The target is an Hpt domain-containing protein from Cohaesibacter.

Target sequence: MAEADGDVIDLSHLDRQTMGDVSLQVEVLKLFAQQIQGKAEGLDAGRSDLRDFAHSIKGAARGIGALRVARAAEALEQCEGDAAALIEALKQEMRLAVVEVETILAARGAGV

Starting antibody Fv, numbered sequentially along each chain: VH: EVQLVESGGGLVKPGGSLKLSCAASGFTFSKYSMSWVRQTPEKRLEWVAMIMAPKDKGYYPDSVKGRFTISRDNAKNTLYLQMSSLRSEDTAMYYCARSDIEYYFDYWGQGTLVTVSS VL: DIQMTQSPASQSASLGESVTITCLASQTIDIELAWYQQKPGKSPQLLIYAANDLADGVPSRFSGSGSGTKFSFKISSLQAEDFVSYYCQQYYDTPYTFGGGTKLEIK

The two are predicted to dock like this:
Amino acid sequence: MAEADGDVIDLSHLDRQTMGDVSLQVEVLKLFAQQIQGKAEGLDAGRSDLRDFAHSIKGAARGIGALRVARAAEALEQCEGDAAALIEALKQEMRLAVVEVETILAARGAGV
Amino acid sequence: EVQLVESGGGLVKPGGSLKLSCAASGFTFSKYSMSWVRQTPEKRLEWVAMIMAPKDKGYYPDSVKGRFTISRDNAKNTLYLQMSSLRSEDTAMYYCARSDIEYYFDYWGQGTLVTVSS
Amino acid sequence: DIQMTQSPASQSASLGESVTITCLASQTIDIELAWYQQKPGKSPQLLIYAANDLADGVPSRFSGSGSGTKFSFKISSLQAEDFVSYYCQQYYDTPYTFGGGTKLEIK
């Protein structure tokens, strides 16, 4: 499999965005995981708003440091042809991001 | 429609104090980070304070740290900037600006002018 | 602090031409760079974020590029309303800093 471009969650990015506030990091990671799971369930080629939907995923992911998700969402947003492979790639990155968020939260004693 | 309206600017002597307000409407105020950005007479833009959602902790550059305090009242949809120990170099147009978790400013108010002169 | 060096400070051009404005960061800011337009007597308005993403409602004649330390902002086919001031801003780390601005003037 081709090498992934960086960590699933860029923790140094997250630290900068949250000013090193660990309790804030926990809150935003929880909100992100919930948001991404919901968006993954709604992601399909039949959406009339697929470009805007991909754009919203990109924004949420960039904010938290899920930069692999953001890149996959951007590729889908810019797609002008058959999007099926890009949708599957994005879904895979979203699944990996949720798992990584859960791992980080568990390591910090913040799993629910 | 997102609106940000600043008020409270005016003329003040060096060493004085002033409190700015920014009334917000058209969005869920408590979910956004808010900043004050000033523009000097030389047209330089300078970020001077940020308060994150949902925490009420303020962040400042060294140029104003200890002299300026950002705060918010989410029930009133209002952002504040308490300025003290004002200096002539604090003379600027002060803008209220909105961001989310990435700190570029997607909406700005019209500004309120602060003049610090002896 | 991350220093943003914006050039040129002023630029003359004619309607229909293209111009490019550059911002240099004193250290990497990845792609966390925004561009703003400011008309006289008005507050800044966001044009571009993430180095190359256009904000909603921004005409496609505006574009941005770059990553790391060097960033470019381009206006193609200049319109009369484009002859105003432009600023870059890094949002990679505090304190968030702006370039010195570029005033675009009609020839």
């Amino acid at each position: 499999m081709a090498e992934a471009d960086g960590d699933v969650i860029d923790l140094s990015h997250l630290d900068r965005q949250t000013m090193g506030d660990v309790s804030l990091q926990v809150e935003v990671l929880k909100l992100f995981a919930q948001q991404i799971q919901g968006k993954a369930e709604g992601l399909d080629a039949g959406r009339s708003d697929l470009r805007d939907f991909a754009h919203s995923i990109k924004g949420a992911a960039r904010g938290i440091g899920a930069l692999r998700v953001a890149r996959a969402a951007e590729a889908l947003e810019q797609c002008e042809g058959d999007a099926a492979a890009l949708i599957e790639a994005l879904k895979q990155e979203m699944r990996l991001a949720v798992v990584e968020v859960e791992t980080i939260l568990a390591a910090r004693g913040a799993g629910v | 429609e997102v609106q940000l309206v600043e008020s409270g600017g005016g003329l003040v002597k060096p060493g004085g104090s002033l409190k700015l307000s920014c009334a917000a409407s058209g969005f869920t105020f408590s979910k956004y980070s808010m900043s004050w950005v000033r523009q000097t007479p030389e047209k330089r833009l300078e970020w001077v304070a940020m308060i994150m959602a949902p925490k009420d902790k303020g962040y400042y550059p060294d140029s104003v740290k200890g002299r300026f305090t950002i705060s918010r009242d989410n029930a009133k949809n209002t952002l504040y900037l308490q300025m003290s120990s004002l200096r002539s170099e604090d003379t600027a147009m002060y803008y209220c600006a909105r961001s989310d978790i990435e700190y570029y400013f997607d909406y700005w108010g019209q500004g309120t002018l602060v003049t610090v002169s002896s | 602090d991350i220093q943003m060096t914006q050039s040129p400070a002023s630029q003359s051009a004619s309607l229909g031409e293209s111009v490019t404005i550059t911002c240099l960061a004193s250290q990497t800011i990845d792609i966390e760079l925004a561009w703003y337009q400011q008309k006289p007597g008005k507050s800044p308005q966001l044009l571009i974020y993430a180095a190359n993403d256009l904000a909603d409602g921004v005409p496609s004649r505006f574009s941005g590029s770059g990553s790391g330390t060097k960033f470019s902002f381009k206006i193609s086919s200049l319109q009369a309303e484009d002859f105003v001031s432009y600023y870059c801003q890094q949002y990679y780390d505090t304190p968030y800093t702006f370039g010195g601005g570029t005033k675009l003037e009609i020839k």

All structures and binding outcomes here are computer predictions, not measurements.

Trial 1: What happens with heavy-chain E102Y + light-chain Y92W?

Prediction: The pair ranks far lower than the starting design, which remains the incumbent. Originally, heavy-chain E102 rests against target R62 and G63, while light-chain Y92 hydrogen-bonds to target R16. Larger rings may not fit these sites, but the mutant cannot be placed reliably enough to tell.

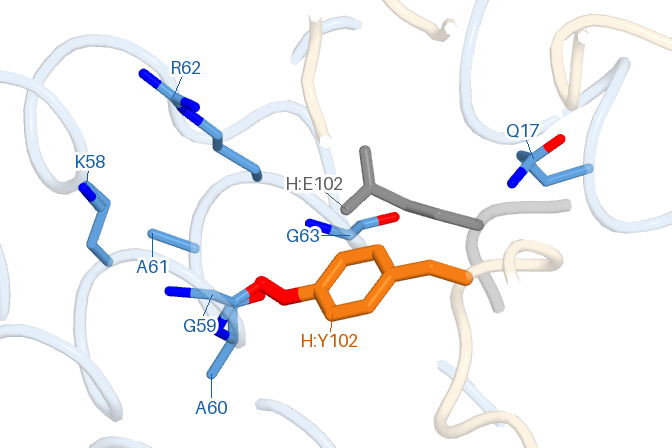
Heavy-chain E102Y near target R62 and G63, with the old side chain gray, the new one orange and target residues blue. Each close-up shows one of several predicted models, with close polar atoms joined by dashes; the text follows the consensus of the predictions, so the two can differ.

Trial 2: How about heavy-chain M52F + I101V with light-chain N52D?

Prediction: The ranking hardly moves, and the incumbent stays. Heavy-chain F52 keeps target M19 and L24 but loses T18, and the shorter V101 no longer reaches target V28. Light-chain 52 gives up only a faint contact with target E74. New bonds from heavy-chain K57 and Y59 to target D21 may offset the lost packing.

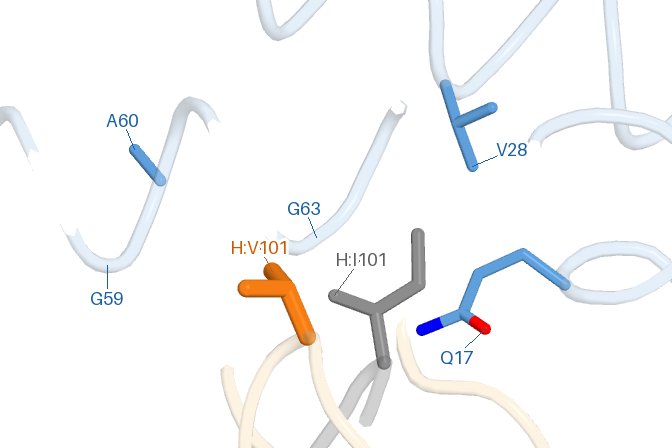
Heavy-chain I101V among target Q17, V28 and G63.

Trial 3: What do heavy-chain I101L + E102G and light-chain D93N do?

Prediction: They are expected to hurt. Heavy-chain L101 reaches target I64 but loses V28 and the backbone hydrogen bond to Q17. Glycine, having no side chain, gives up the packing against target R62. Light-chain 93 still meets target R16, so the heavy-chain losses seem the likelier cause.

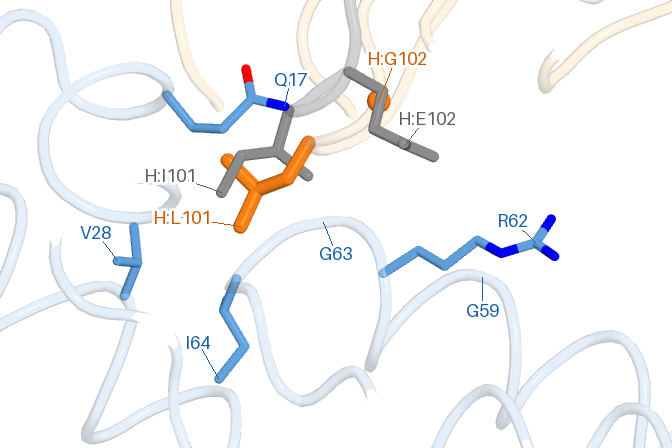
Heavy-chain I101L + E102G beside target Q17, R62, G63 and I64.

Trial 4: Where does heavy-chain A53L with light-chain I31L + D93Y land?

Prediction: It ranks lower. Neither leucine makes much contact, and light-chain Y93 lies against target R16 as the aspartate did. Elsewhere, the heavy chain trades contacts with target T18, V28 and G63 for others with E27 and D21. These shifts do not clearly explain the drop.

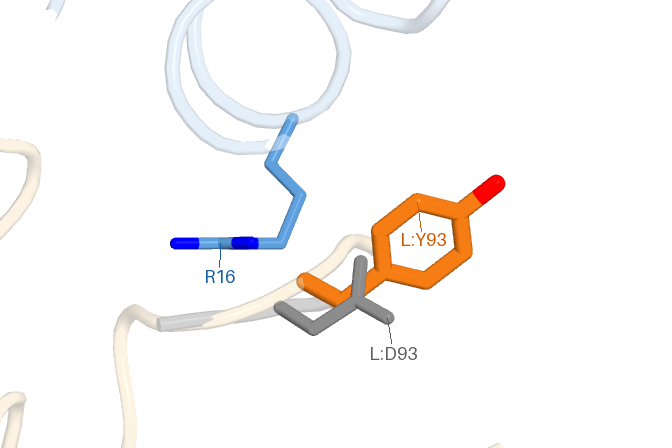
Light-chain D93Y next to target R16.

Trial 5: What comes of light-chain D30L + D53Y + D93P?

Prediction: This set is predicted to destabilize the complex severely, and it yields no trustworthy bound structure. Tyrosine cannot replace the salt bridges from light-chain D53 to target K58 and R62, and proline might distort the loop beside target R16. Light-chain D30 only grazes target L67 in the incumbent.

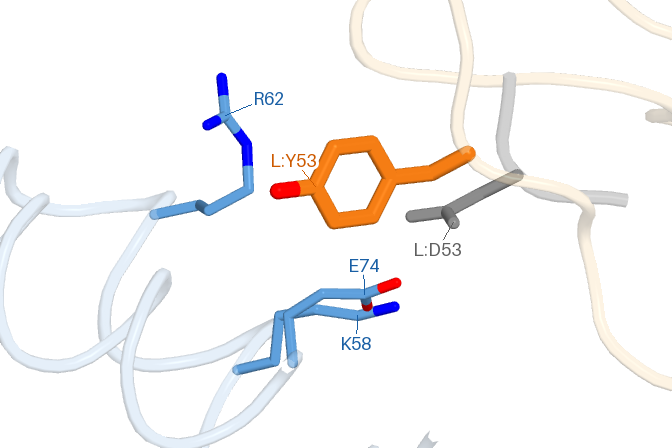
Light-chain D53Y with target K58, R62 and E74.

Trial 6: How does heavy-chain Y59I fare with light-chain D53E + Y96H?

Prediction: It ranks about level and is not kept. Light-chain E53 preserves both salt bridges, suggesting that either acid can serve, although it sits near the negative charge of target E77 as well as E74. Heavy-chain 59 still leans on target M19, which light-chain 96 still only brushes.

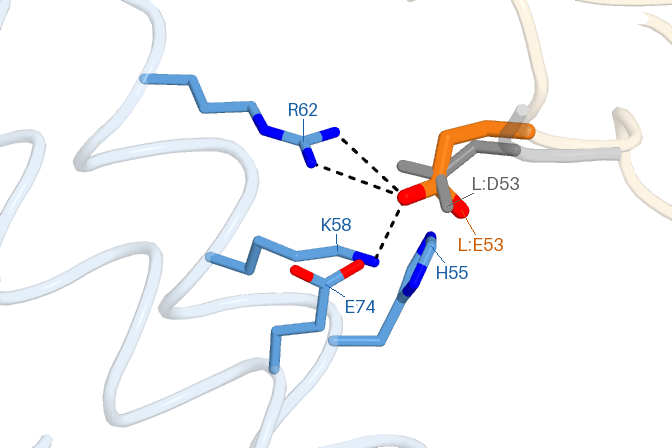
Light-chain D53E near target H55, K58, R62 and E74.

Trial 7: What about heavy-chain S33A + E102Q with light-chain D53N?

Prediction: The combination is expected to hurt. Heavy-chain Q102 gains a hydrogen bond to the backbone of target G59, but light-chain N53 swaps its salt bridges for a hydrogen bond to target K58. Heavy-chain 33 makes no lasting contact either way. Neutral amides probably complement this positive patch less well than acids do.

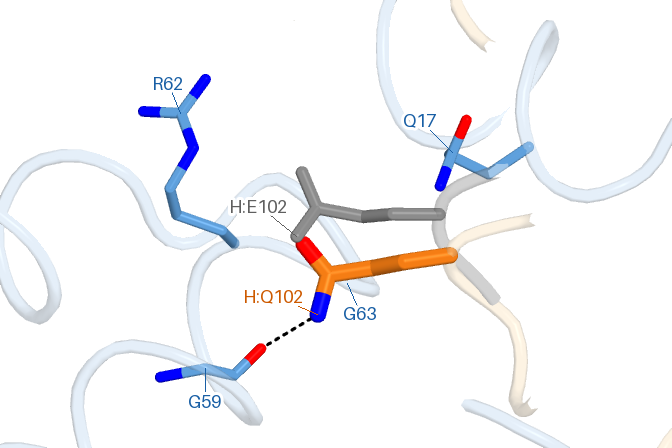
Heavy-chain E102Q beside target G59, R62 and G63.

Trial 8: What follows from heavy-chain M52F + P54L with light-chain N52D?

Prediction: The design ranks higher and becomes the incumbent. In CDR-H2, P54 touches only target L24, whereas leucine extends along that helix to E27, V28 and L31. Heavy-chain F52 keeps methionine's partners, and light-chain D52 has no stable contact. Trial 2 shares M52F + N52D without a gain, so leucine's wider hydrophobic coverage is the likely benefit, though I101V in that trial blurs the comparison.

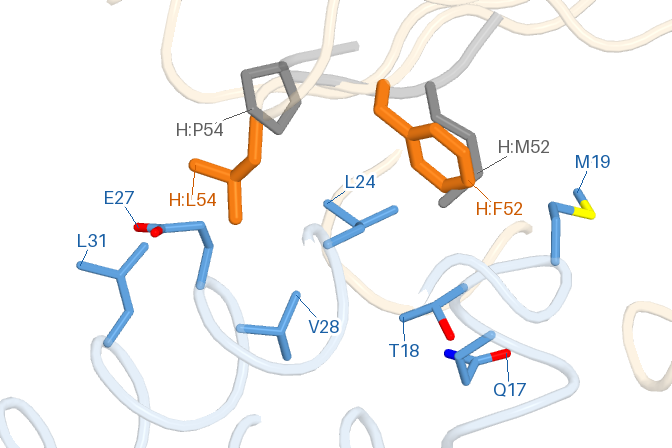
Heavy-chain M52F + P54L with target T18, M19, L24, E27, V28 and L31.

Trial 9: How do heavy-chain S99V + I101V and light-chain D30N fare?

Prediction: They are predicted to stabilize the complex, and all three are carried forward. In CDR-H3, V101 leaves target Q17, V28 and G63 for G59 and A60, while neighboring E102 gains a salt bridge to target R62. The loop may sit better this way, despite losing hydrogen bonds to target Q17. Heavy-chain 99 stays off the target and light-chain 30 remains marginal, but no mutation can be credited alone.

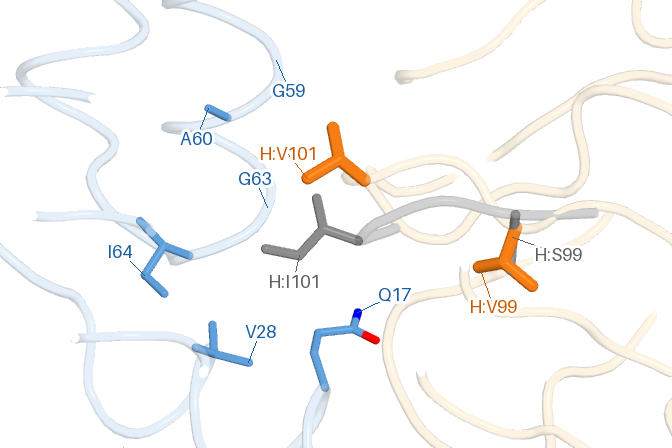
Heavy-chain S99V + I101V near target Q17, V28, G59, A60 and G63.

Trial 10: What happens with heavy-chain L54F and light-chain D53I + Y92R?

Prediction: The result ranks far below the incumbent. Heavy-chain F54 keeps leucine's contacts and adds target L24. Light-chain I53, however, loses the salt bridges, and light-chain R92 puts a positive charge beside target R16. Heavy-chain E102 also loses its bridge to target R62. Poor charge matching looks more responsible than the phenylalanine.

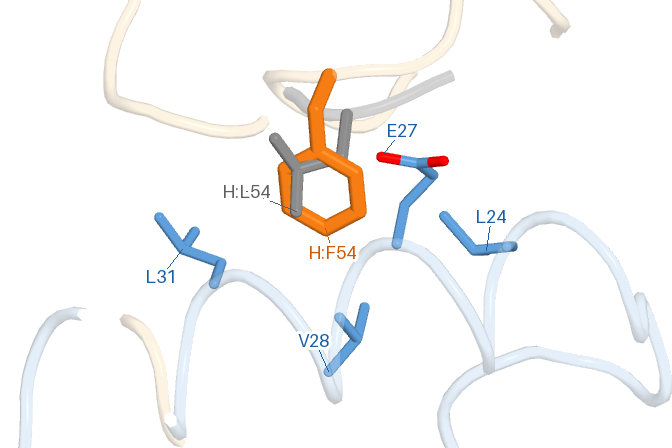
Heavy-chain L54F against target L24, E27, V28 and L31.

Trial 11: And heavy-chain V101L + E102L with light-chain Y92R?

Prediction: These are expected to hurt badly. No dependable binding geometry emerges, so the explanation rests on chemistry. Leucine cannot form the salt bridge that heavy-chain E102 makes with target R62, and the new arginine may be repelled by target R16.

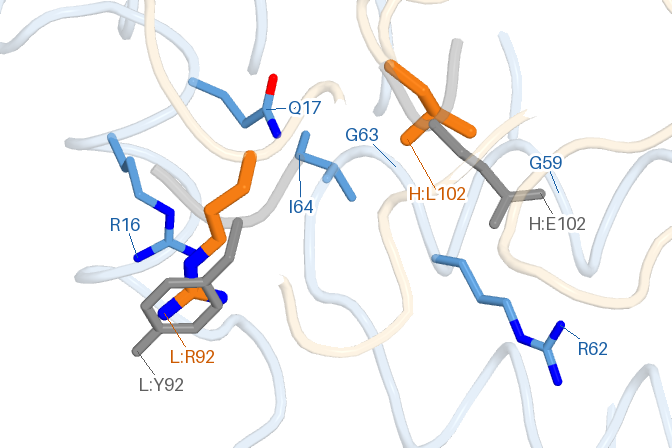
Heavy-chain E102L and light-chain Y92R near target R16, Q17 and R62.

Trial 12: Where does heavy-chain Y59F with light-chain Y91F + T94N rank?

Prediction: It roughly ties, leaving the incumbent in place. Without its hydroxyl, heavy-chain 59 rests against target D21 instead of hydrogen-bonding to it. Light-chain 91 bonds to target Q17 through its backbone, so that link survives. Light-chain N94 still touches target M19, now joined by heavy-chain W47 and light-chain Y96.

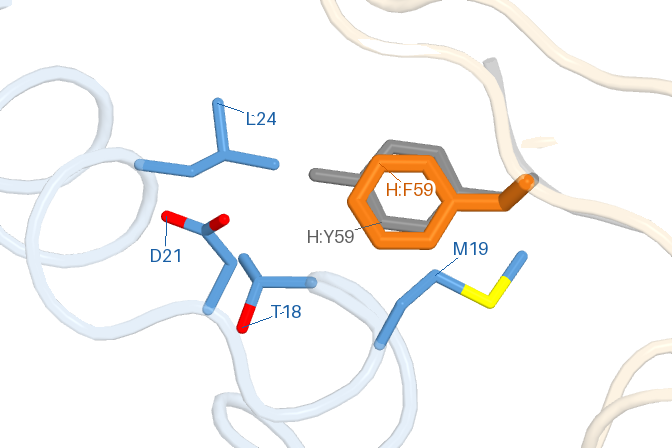
Heavy-chain Y59F beside target M19 and D21.

Trial 13: What do heavy-chain V101W + E102D and light-chain D53Y do?

Prediction: They are predicted to destabilize the complex sharply. Heavy-chain D102 retains the salt bridge to target R62, while bulky W101 exchanges target G59 for L31. Light-chain Y53 loses both of the aspartate's bridges. That loss is a plausible cause, though tryptophan's size may contribute.

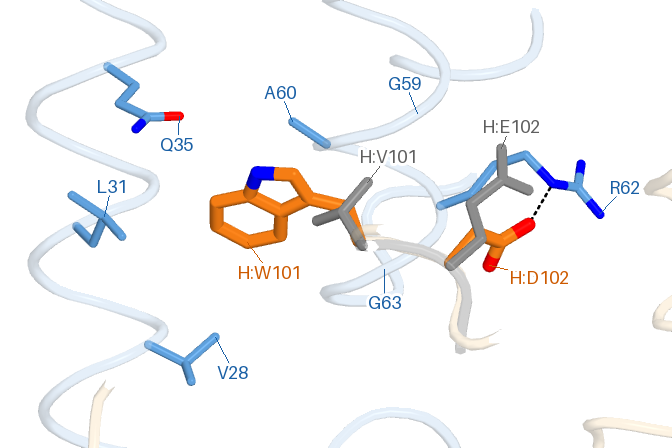
Heavy-chain V101W + E102D among target L31, G59, A60 and R62.

Trial 14: How about heavy-chain S33N with light-chain T94S?

Prediction: This pair is expected to help, and it joins the incumbent. Light-chain S94 stays against target M19, which gains heavy-chain W47 and light-chain Y96 as partners. Removing threonine's methyl group may let them close in. Yet the same contacts appear without benefit in trial 12, and heavy-chain N33 could act indirectly despite having no steady hold on the target.

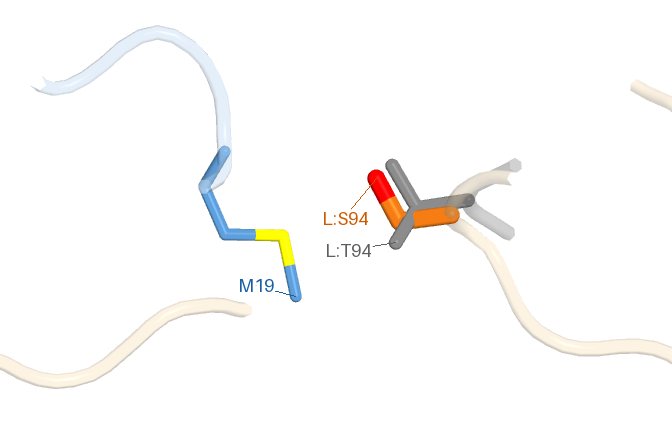
Light-chain T94S next to target M19.

Trial 15: What comes of heavy-chain Y103L with light-chain D53N + S94G?

Prediction: The variant ranks lower and is set aside. Heavy-chain L103 keeps target Q17 but loses G63, light-chain N53 only skims target K58 and R62, and light-chain G94 lets go of target M19. Each mutation removes an interaction, so any of them could contribute.

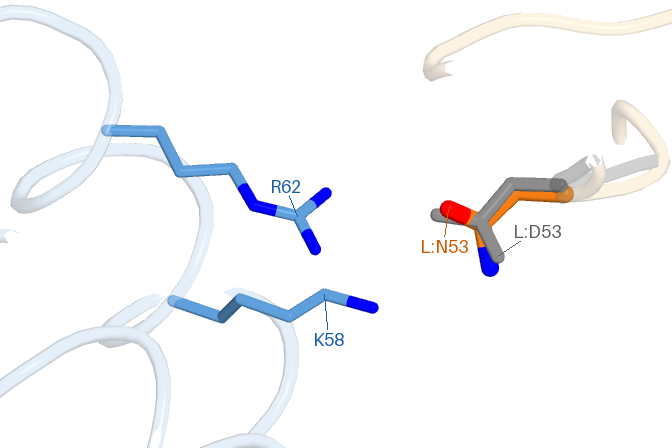
Light-chain D53N with target K58 and R62.

The best design comes from trial 14 and ranks far higher than the start, with a confidently modelled interface. It carries heavy-chain S33N + M52F + P54L + S99V + I101V and light-chain D30N + N52D + T94S.

Final sequence: VH: EVQLVESGGGLVKPGGSLKLSCAASGFTFSKYNMSWVRQTPEKRLEWVAMIFALKDKGYYPDSVKGRFTISRDNAKNTLYLQMSSLRSEDTAMYYCARVDVEYYFDYWGQGTLVTVSS VL: DIQMTQSPASQSASLGESVTITCLASQTINIELAWYQQKPGKSPQLLIYAADDLADGVPSRFSGSGSGTKFSFKISSLQAEDFVSYYCQQYYDSPYTFGGGTKLEIK

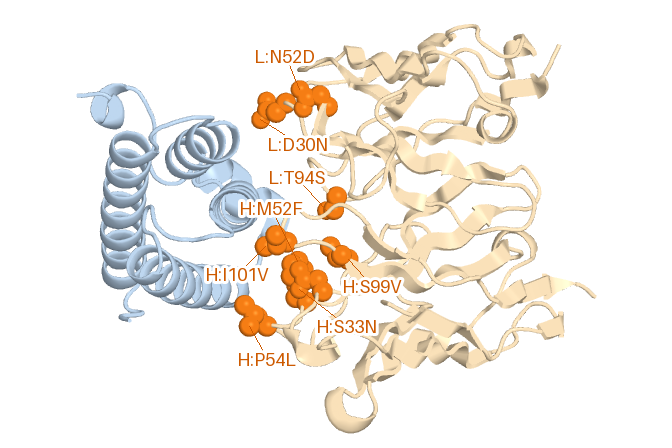
The whole final complex, with the target pale blue, the binder pale orange and side chains that differ from the start as orange spheres.

So what does this target want from a binder? The predictions favor acids facing target K58 and R62. Light-chain 53 appears to accept aspartate or glutamate, and heavy-chain 102 is best left as glutamate. Every trial that removes either charge ranks lower, although always with other mutations present.

They also favor hydrophobic coverage of target M19 and the helix face from L24 to L31. Heavy-chain F52 and L54 span this surface, while heavy-chain W47 and Y59 and light-chain Y96 surround the methionine alongside the small light-chain S94. A compact valine at heavy-chain 101 suits the surface at target G59 and A60.

Polar contacts complete the modelled interface. Light-chain Y92 bonds to target R16 and Q17, light-chain E32 to target H13 and Q17, light-chain Y49 to target H55, and heavy-chain K55 and Y59 to target D21.

On the evidence of combined mutations, the predictions argue against arginine or tryptophan at light-chain 92, leucine or tryptophan at heavy-chain 101, and glycine in place of a side chain that already touches the target.